# A nanobody against an actinomycete HIT domain-containing protein

Our target is a HIT domain-containing protein from Actinomycetes, possibly just one domain of it: MNPGHLLVIPRAHVADVGTDPVVSAAAMTRAAELAADLPAANVITSKGSAATQTVFHLHIHVVPRADGDGLPLPWTPQHNARTRTPMGDQQ

Our starting binder is a nanobody: QVQLQESGGGTVQPGGSLKLSCSAAPEPGYILNRMGWFRQAPGQEREFVAGINRRGGSPYYADSVKGRFTISRDNAMNAVYLQMNSVKAEDTAVYYCAAFGFSRDSSVEILDIYWGQGTQVTVSS

Predicted complex (target, then binder):
Amino acid sequence: MNPGHLLVIPRAHVADVGTDPVVSAAAMTRAAELAADLPAANVITSKGSAATQTVFHLHIHVVPRADGDGLPLPWTPQHNARTRTPMGDQQ
Amino acid sequence: QVQLQESGGGTVQPGGSLKLSCSAAPEPGYILNRMGWFRQAPGQEREFVAGINRRGGSPYYADSVKGRFTISRDNAMNAVYLQMNSVKAEDTAVYYCAAFGFSRDSSVEILDIYWGQGTQVTVSS
């Protein structure tokens, strides 16, 4: 449950957050401004298919959070998570 | 679209000072984010010099210019400035203003990079 999910994407082609640090820094600066307007958020970007990247163009996700919204993260409890599809939910 | 216009380039003696200016004219609906300066000497790649965020805080500099150059920004004028002090021969280059602009389409913000035409700075005895 992440209503108000925003993406920051460069028009110029860069494959991921590691490809061009100057572009990534600019995109992250905007993501930080967007996150500053939210009471809680995760800022996420993925590099490589093992990290669930499916479109090989830089995406920075700004994911609004609320108490009990149930979004799984690496450090949250994952009851019955091993019986679910192993793919991540976001691209 | 964002249009950038640089000014203030010229010839300066070693140890001297020069101030570069860049004015930005964003079209409605564009948000300017980071602005800054890059430079390119003949036969070299374009290199970062200094940058400043939209709110004017946290200016940052390449190691080669720290303590000598100061970046500042006037958001009311959509302008960014580079005060160059204690200039050295290795500061000779074309200086480019750069701006990162964003526009929103639905839930997606698109980042574009805009460049000025460049202004020549020559440090000569």

Numbering is sequential along each chain, with no antibody scheme. The site has three parts: a strand from Leu6 to Pro10, a loop carrying Arg11, and a helix that includes Ala26, Thr29, Arg30 and Glu33. The binder's CDR3 pairs with the strand through backbone hydrogen bonds, while CDR1 and CDR2 face the helix.

Every structure and binding effect here comes from calculation, with nothing measured. We compare each mutant with the incumbent, the best design so far.

## CDR3 beside the target's Arg11

We begin with Leu111→Pro and Asp112→Glu. Leu111 hydrogen-bonds through its backbone to the target's Ile9 and Arg11 and rests on Pro10, Ala26 and Ala27, while Asp112 forms a salt bridge with Arg11. The pair is predicted to be severely damaging, and no reliable pose emerges. Proline has no backbone NH to donate, which could break the pairing, though Glu112 may contribute too.

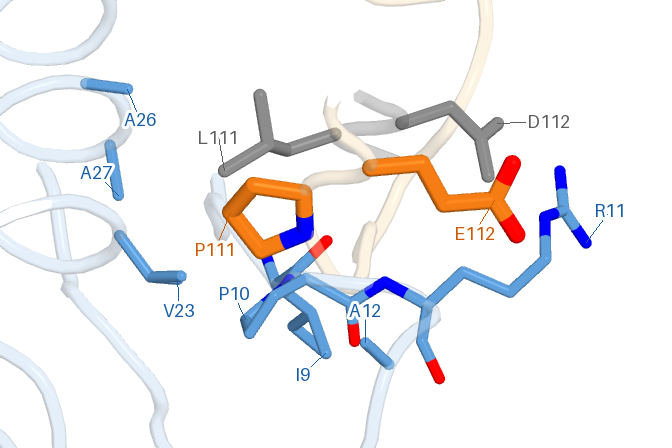
Leu111→Pro and Asp112→Glu, overlaid on the earlier pose near the target's Ile9, Pro10 and Arg11, with old side chains gray, new ones orange and target residues blue. The close-ups each come from a single predicted structure, whose polar contacts are dashed; only those that persist from model to model count as bonds in the text.

Next come Asn53→Val and Ile110→Trp. Asn53 grazes the target's Thr29, and Ile110 lies against its Arg11. Computed binding goes up, and this becomes the incumbent. Val53 still only grazes Thr29, but Trp110 spreads over Ile9, Pro10 and Arg11, and the binder's Arg34 picks up the target's Ala25. The broad indole ring is a plausible source of the gain, although neither replacement is tested alone.

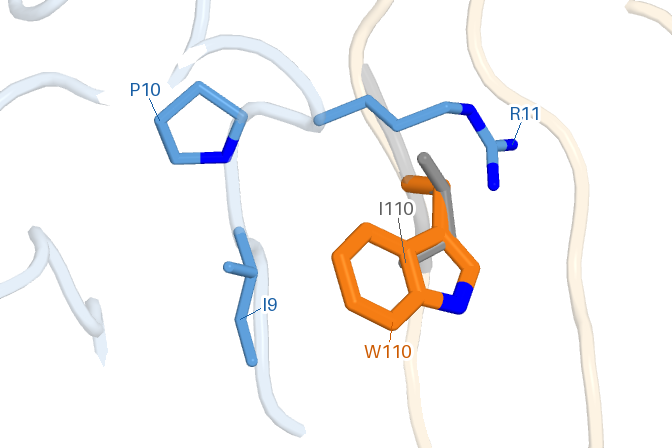
Ile110→Trp with the target's Ile9, Pro10 and Arg11.

## CDR1 against the helix

Now take Asn33→Val with Trp110→Tyr. Asn33 sits on the target's Thr29, and Trp110 covers Ile9 through Arg11. Computed binding falls sharply, leaving no trustworthy pose. A smaller ring may cover the strand less well, but we cannot divide the blame from this pair.

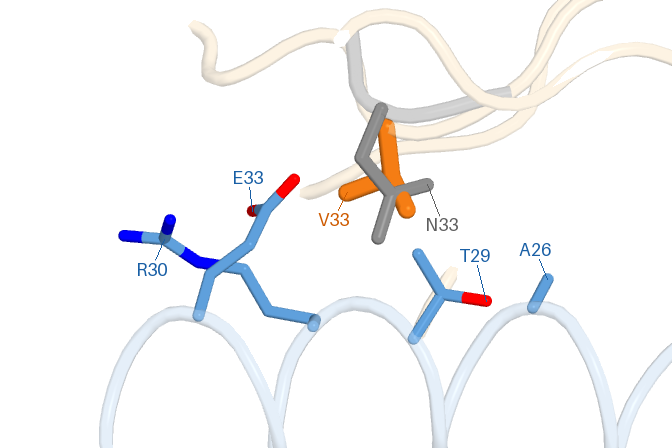
Asn33→Val, overlaid on the earlier pose beside the target's Thr29, Arg30 and Glu33.

Asn33→Thr changes that same neighbour of the target's Thr29 on its own. It is predicted to be advantageous, so we carry it forward. Thr33 now leans on the target's Glu33, while the binder's Glu109 loses touch with the target's Leu34, and Trp110 with Pro10. The contacts do not readily explain the gain; perhaps a compact, branched side chain fits well against the helix.

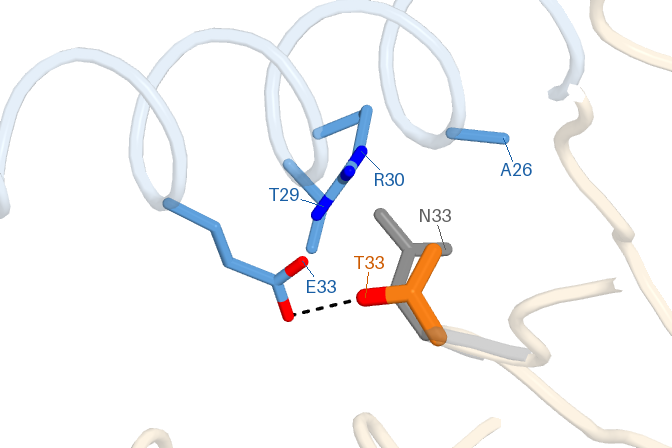
Asn33→Thr with the target's Ala26, Thr29, Arg30 and Glu33.

The following mutant combines Thr33→Leu and Val108→Thr. Thr33 touches the target's Glu33, and Val108 lies on its Leu7 and Ile9. The predicted damage is heavy, and the pose becomes uncertain. Leucine may crowd the helix, or threonine's hydroxyl may sit poorly between two greasy side chains.

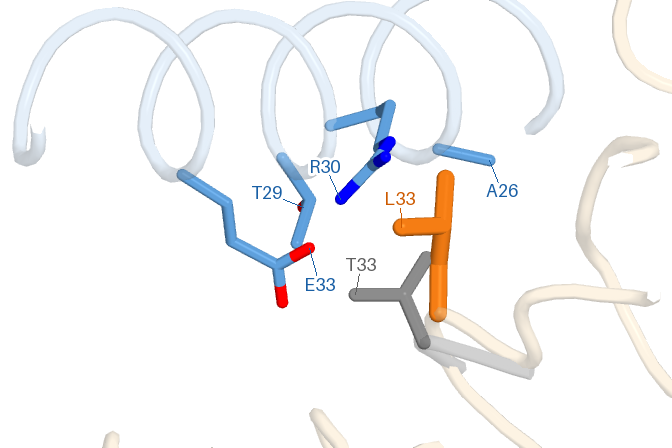
Thr33→Leu, overlaid on the earlier pose beside the target's Thr29, Arg30 and Glu33.

## The CDR3 contacts and their CDR1 neighbours

Consider Trp110→Tyr with Leu111→Gln. Trp110 covers the target's Ile9 and Arg11; Leu111 pairs with their backbones and nestles against Pro10 and Ala26. Down goes computed binding, a long way, with no dependable pose. Glutamine could keep the backbone bonds, but it would put a polar amide in nonpolar surroundings.

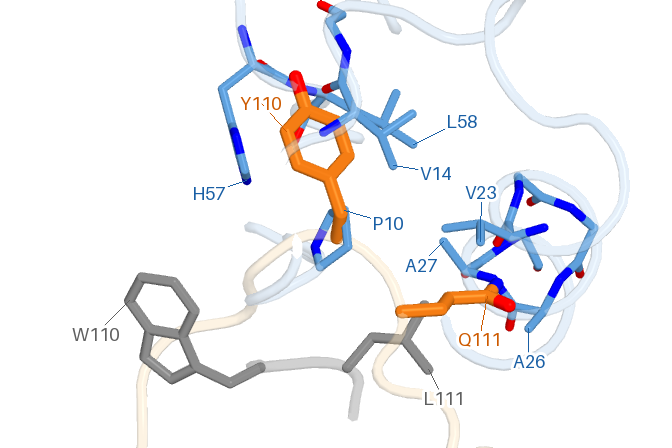
Leu111→Gln and Trp110→Tyr, overlaid on the earlier pose near the target's Pro10, Val23, Ala26 and Ala27.

We then pair Leu111→Gln with Ile31→Thr. Leu111 has the same contacts, and Ile31 just brushes the target's Arg30. This too is predicted to be very damaging, and the model settles on no pose. Since Ile31 touches so little, suspicion falls on the glutamine.

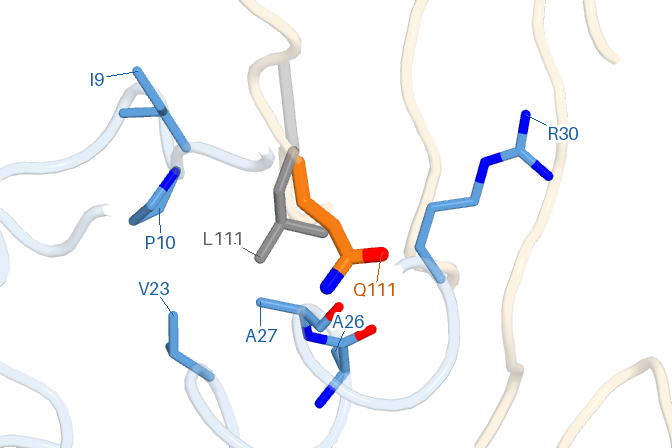
Leu111→Gln, overlaid on the earlier pose among the target's Pro10, Val23, Ala26 and Ala27.

What about Ile31→Thr with Trp110→Tyr, changing the residue that brushes the target's Arg30 and the one covering Ile9 and Arg11? Computed binding goes down, though less steeply, and a pose survives. Thr31 makes no lasting contact, and Tyr110 keeps Arg11 but lets go of Ile9. The binder's Arg54 and Arg55 gain salt bridges to the target's Glu33 and Asp37, but Arg54 also nears the positive Arg30, and the binder's Arg34 loses a hydrogen bond to the target's Ala25 backbone. Reduced strand coverage may be part of the cost. The milder loss also implicates Gln111 in the previous two mutants.

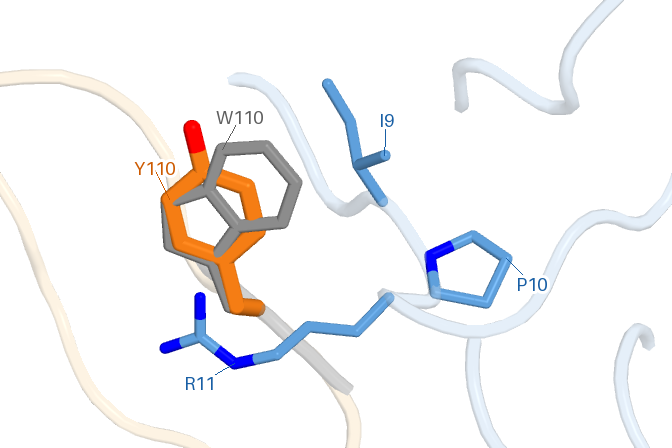
Trp110→Tyr with the target's Ile9, Pro10 and Arg11.

Phe102→Trp now joins Leu111→Gln. Phe102 sits on the target's Val8, Ala27 and Arg30, and Leu111 on Pro10 and Ala26. The prediction is again strongly damaging, without a credible pose. With glutamine present, we learn little about whether the larger ring fits at 102.

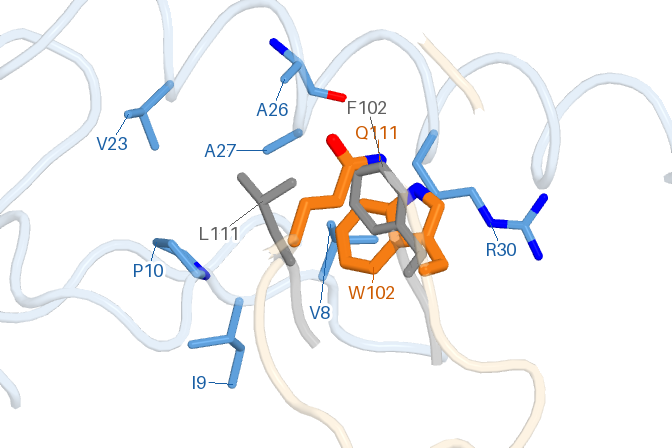
Leu111→Gln and Phe102→Trp, overlaid on the earlier pose near the target's Val8, Pro10, Ala27 and Arg30.

Next, Thr33→Asn accompanies Asp112→Glu. Thr33 touches the target's Glu33, and Asp112 both leans on Arg11 and pairs with its charge. Computed binding drops steeply, and no pose is convincing. This mutant differs from our earlier Asn33 incumbent only by Glu112, which points to that replacement. The charge is unchanged, so the extra length may be the trouble.

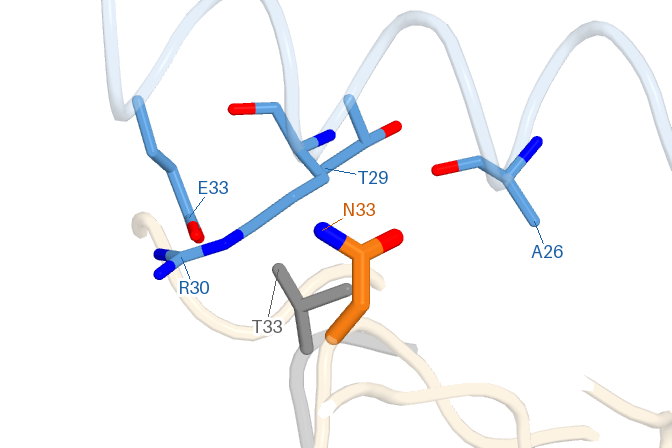
Thr33→Asn, overlaid on the earlier pose beside the target's Thr29, Arg30 and Glu33.

## Between the strand and the helix

Here we have Thr33→Val and Leu111→Phe. Thr33 rests on the target's Glu33, and Leu111 on Pro10 and Ala26. Together they are predicted to be advantageous, giving us a new incumbent. Phe111 keeps the backbone bonds and touches Val8, Ile9, Pro10, Val23 and Ala27, apparently filling the hydrophobic space between strand and helix more completely. Val33 shifts onto the target's Thr29 and Arg30.

Around them, the binder's Ile31 settles on Arg30 and its Arg34 on Thr29, while Arg54 approaches Arg30's like charge. Arg34 loses its bond to Ala25, Phe102 leaves Ala27, and Asp112 stops resting on Arg11. The two replacements share the credit, and valine's earlier poor showing evidently depended on its company.

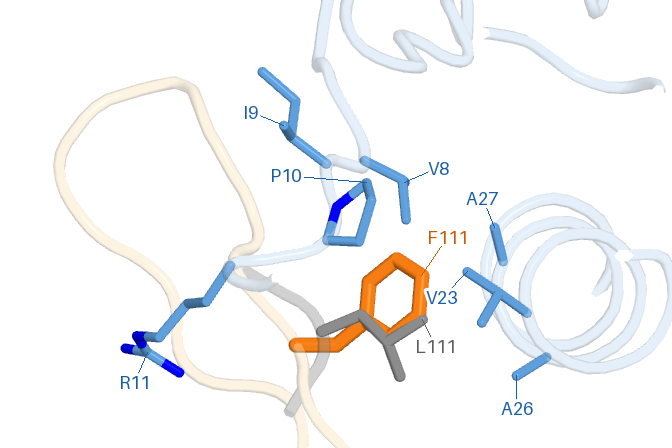
Leu111→Phe with the target's Val8, Ile9, Pro10, Val23 and Ala27.

On this background we try Asp105→Glu and Phe111→Gln. Asp105 has no persistent target contact, whereas Phe111 occupies that hydrophobic space. Computed binding plunges, and the pose is unresolved. Losing the ring is the likelier cause.

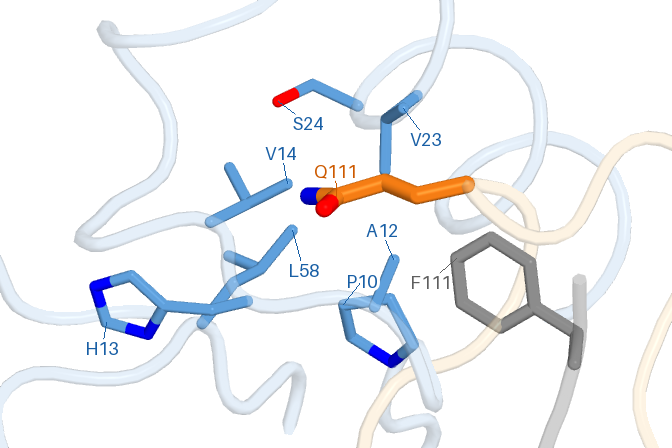
Phe111→Gln, overlaid on the earlier pose near the target's Pro10, Val14 and Val23.

Another mutant couples Ile31→Thr with Phe111→Gln. Ile31 now lies on the target's Arg30, and Phe111 spans strand and helix. A large loss is predicted, with no reliable pose. Both replacements trade hydrocarbon surface for polar groups, so both may cost something.

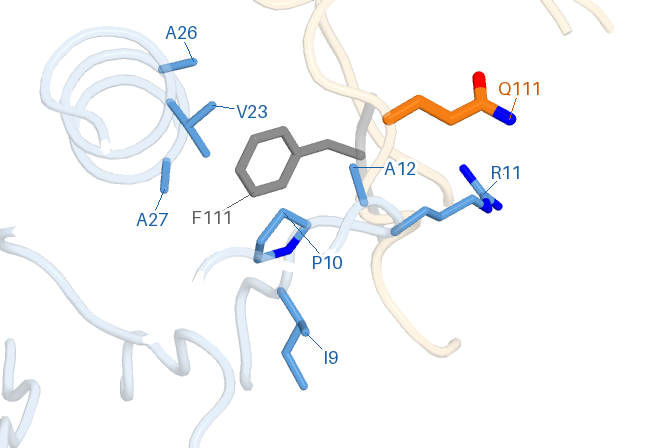
Phe111→Gln, overlaid on the earlier pose among the target's Ile9, Pro10, Val23 and Ala27.

Then Gly101→Val is combined with Phe111→Gln. Gly101 makes no regular contact with the target; Phe111 reaches from Val8 across to Val23. The combination is predicted to be highly damaging and yields no clear pose. Valine might restrict the loop, but glutamine at 111 has accompanied a large loss with every partner.

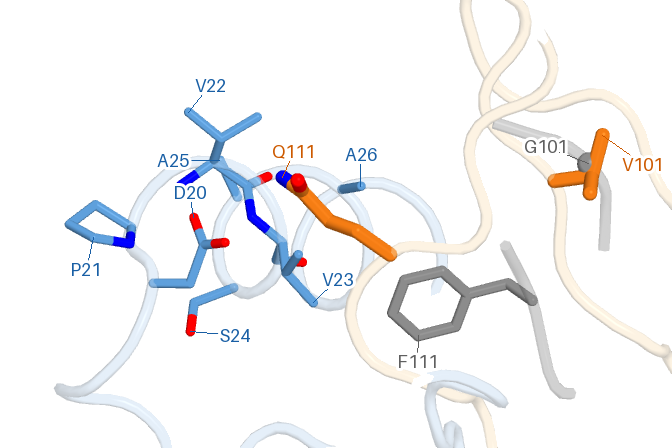
Phe111→Gln and Gly101→Val, overlaid on the earlier pose near the target's Val22, Val23 and Ala26.

## The paired strand and the target's Arg30

We turn to Val108→Trp and Glu109→Tyr. Val108 rests on the target's Leu7 and Ile9. Glu109 bonds to the backbones of both, touches Val8 and forms a salt bridge with Arg30. Computed binding goes far down, and no pose holds up. Tyrosine removes the negative charge, and two bulky rings may also obstruct the pairing.

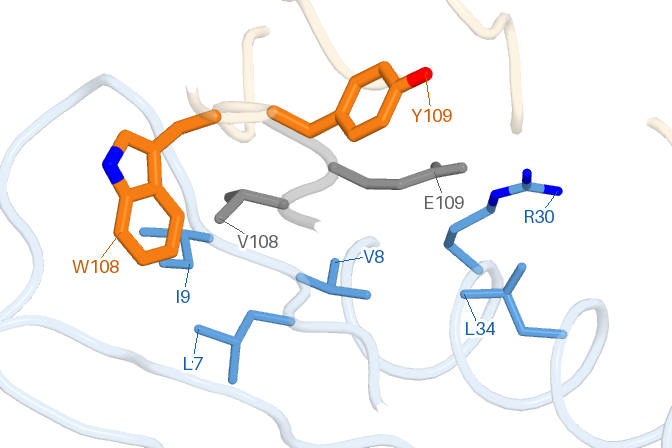
Glu109→Tyr and Val108→Trp, overlaid on the earlier pose near the target's Leu7, Ile9 and Arg30.

Now consider Glu109→Gly with Phe111→Tyr. The old residues both pair with the target's strand, with Glu109 reaching Arg30 and Phe111 reaching Val23 and Ala27. Severe damage is predicted, again without a dependable pose. Glycine gives up the salt bridge and loosens the backbone, while tyrosine may bury a hydroxyl. Either could be responsible.

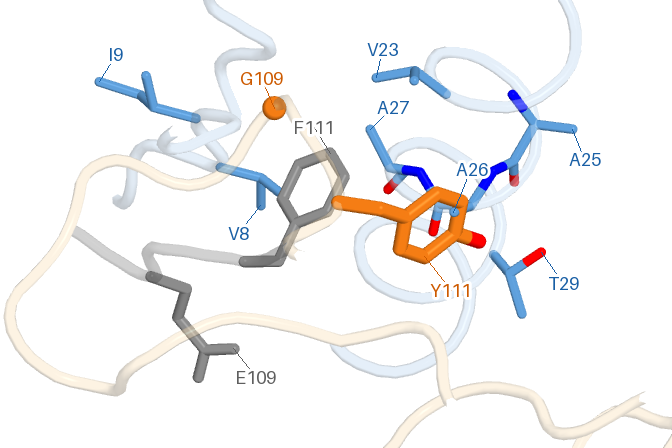
Phe111→Tyr and Glu109→Gly, overlaid on the earlier pose near the target's Val8, Ile9, Val23 and Ala27.

Take Tyr30→Arg with Glu109→Asp. The binder's Tyr30 skims the target's Arg11, and Glu109 bridges to the target's Arg30. Computed binding falls greatly, although this time we have a pose. Asp109 preserves the backbone bonds and salt bridge, and Asp112 even regains its packing and salt bridge with Arg11. However, the binder's new arginine sits near that same positive Arg11, Ile31 leaves the target's Arg30, and the binder's Arg34 loses a hydrogen bond to Thr29. Repulsion that displaces CDR1 is a reasonable reading, though the shorter acid may also matter.

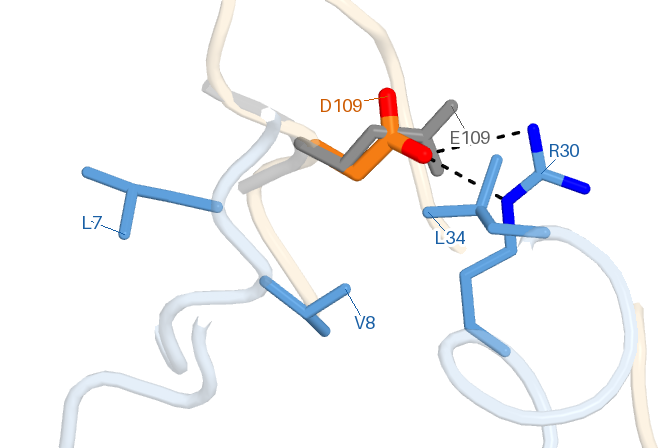
Glu109→Asp with the target's Leu7, Val8, Arg30 and Leu34.

## The interface as a whole

The best design carries Asn33→Val, Asn53→Val, Ile110→Trp and Leu111→Phe. Its computed binding is far above that of the start, and its interface is predicted with confidence.

Here is its sequence: QVQLQESGGGTVQPGGSLKLSCSAAPEPGYILVRMGWFRQAPGQEREFVAGIVRRGGSPYYADSVKGRFTISRDNAMNAVYLQMNSVKAEDTAVYYCAAFGFSRDSSVEWFDIYWGQGTQVTVSS

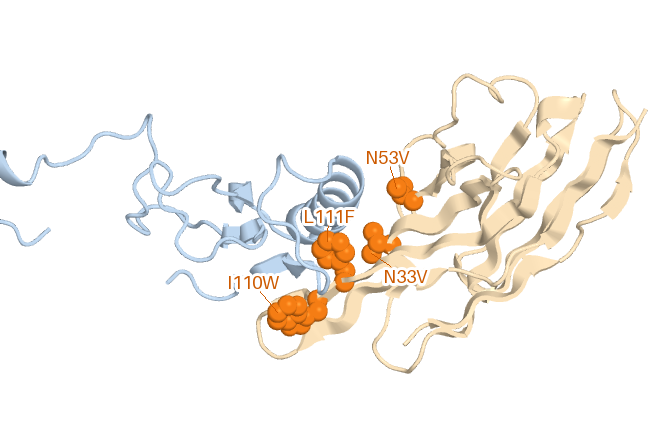
The final complex, with the target pale blue, the binder pale orange and the side chains that differ from the start as orange spheres.

So what does this target want? The predictions favor a CDR3 whose residues 107, 109 and 111 pair with the backbone of the target's Leu7, Ile9 and Arg11. Along that stretch they favor a large hydrophobic side chain at 111, with phenylalanine in the best design, and a broad tryptophan at 110 over Ile9 and Arg11. They support keeping Val108 on the strand and Glu109 opposite the target's Arg30, although these were changed only in pairs.

Against the helix, they favor a compact, branched residue at binder position 33, valine or threonine. The modelled interface also has Phe100 and Phe102 on the helix, and Arg54 and Arg55 meeting the target's Glu33 and Asp37, though their individual worth is untested.

The clearest thing to avoid is glutamine at 111, and proline and tyrosine there appear only in mutants with large predicted losses. The predictions also argue against tyrosine at 110, glutamate at 112, and a new positive charge beside the target's Arg11.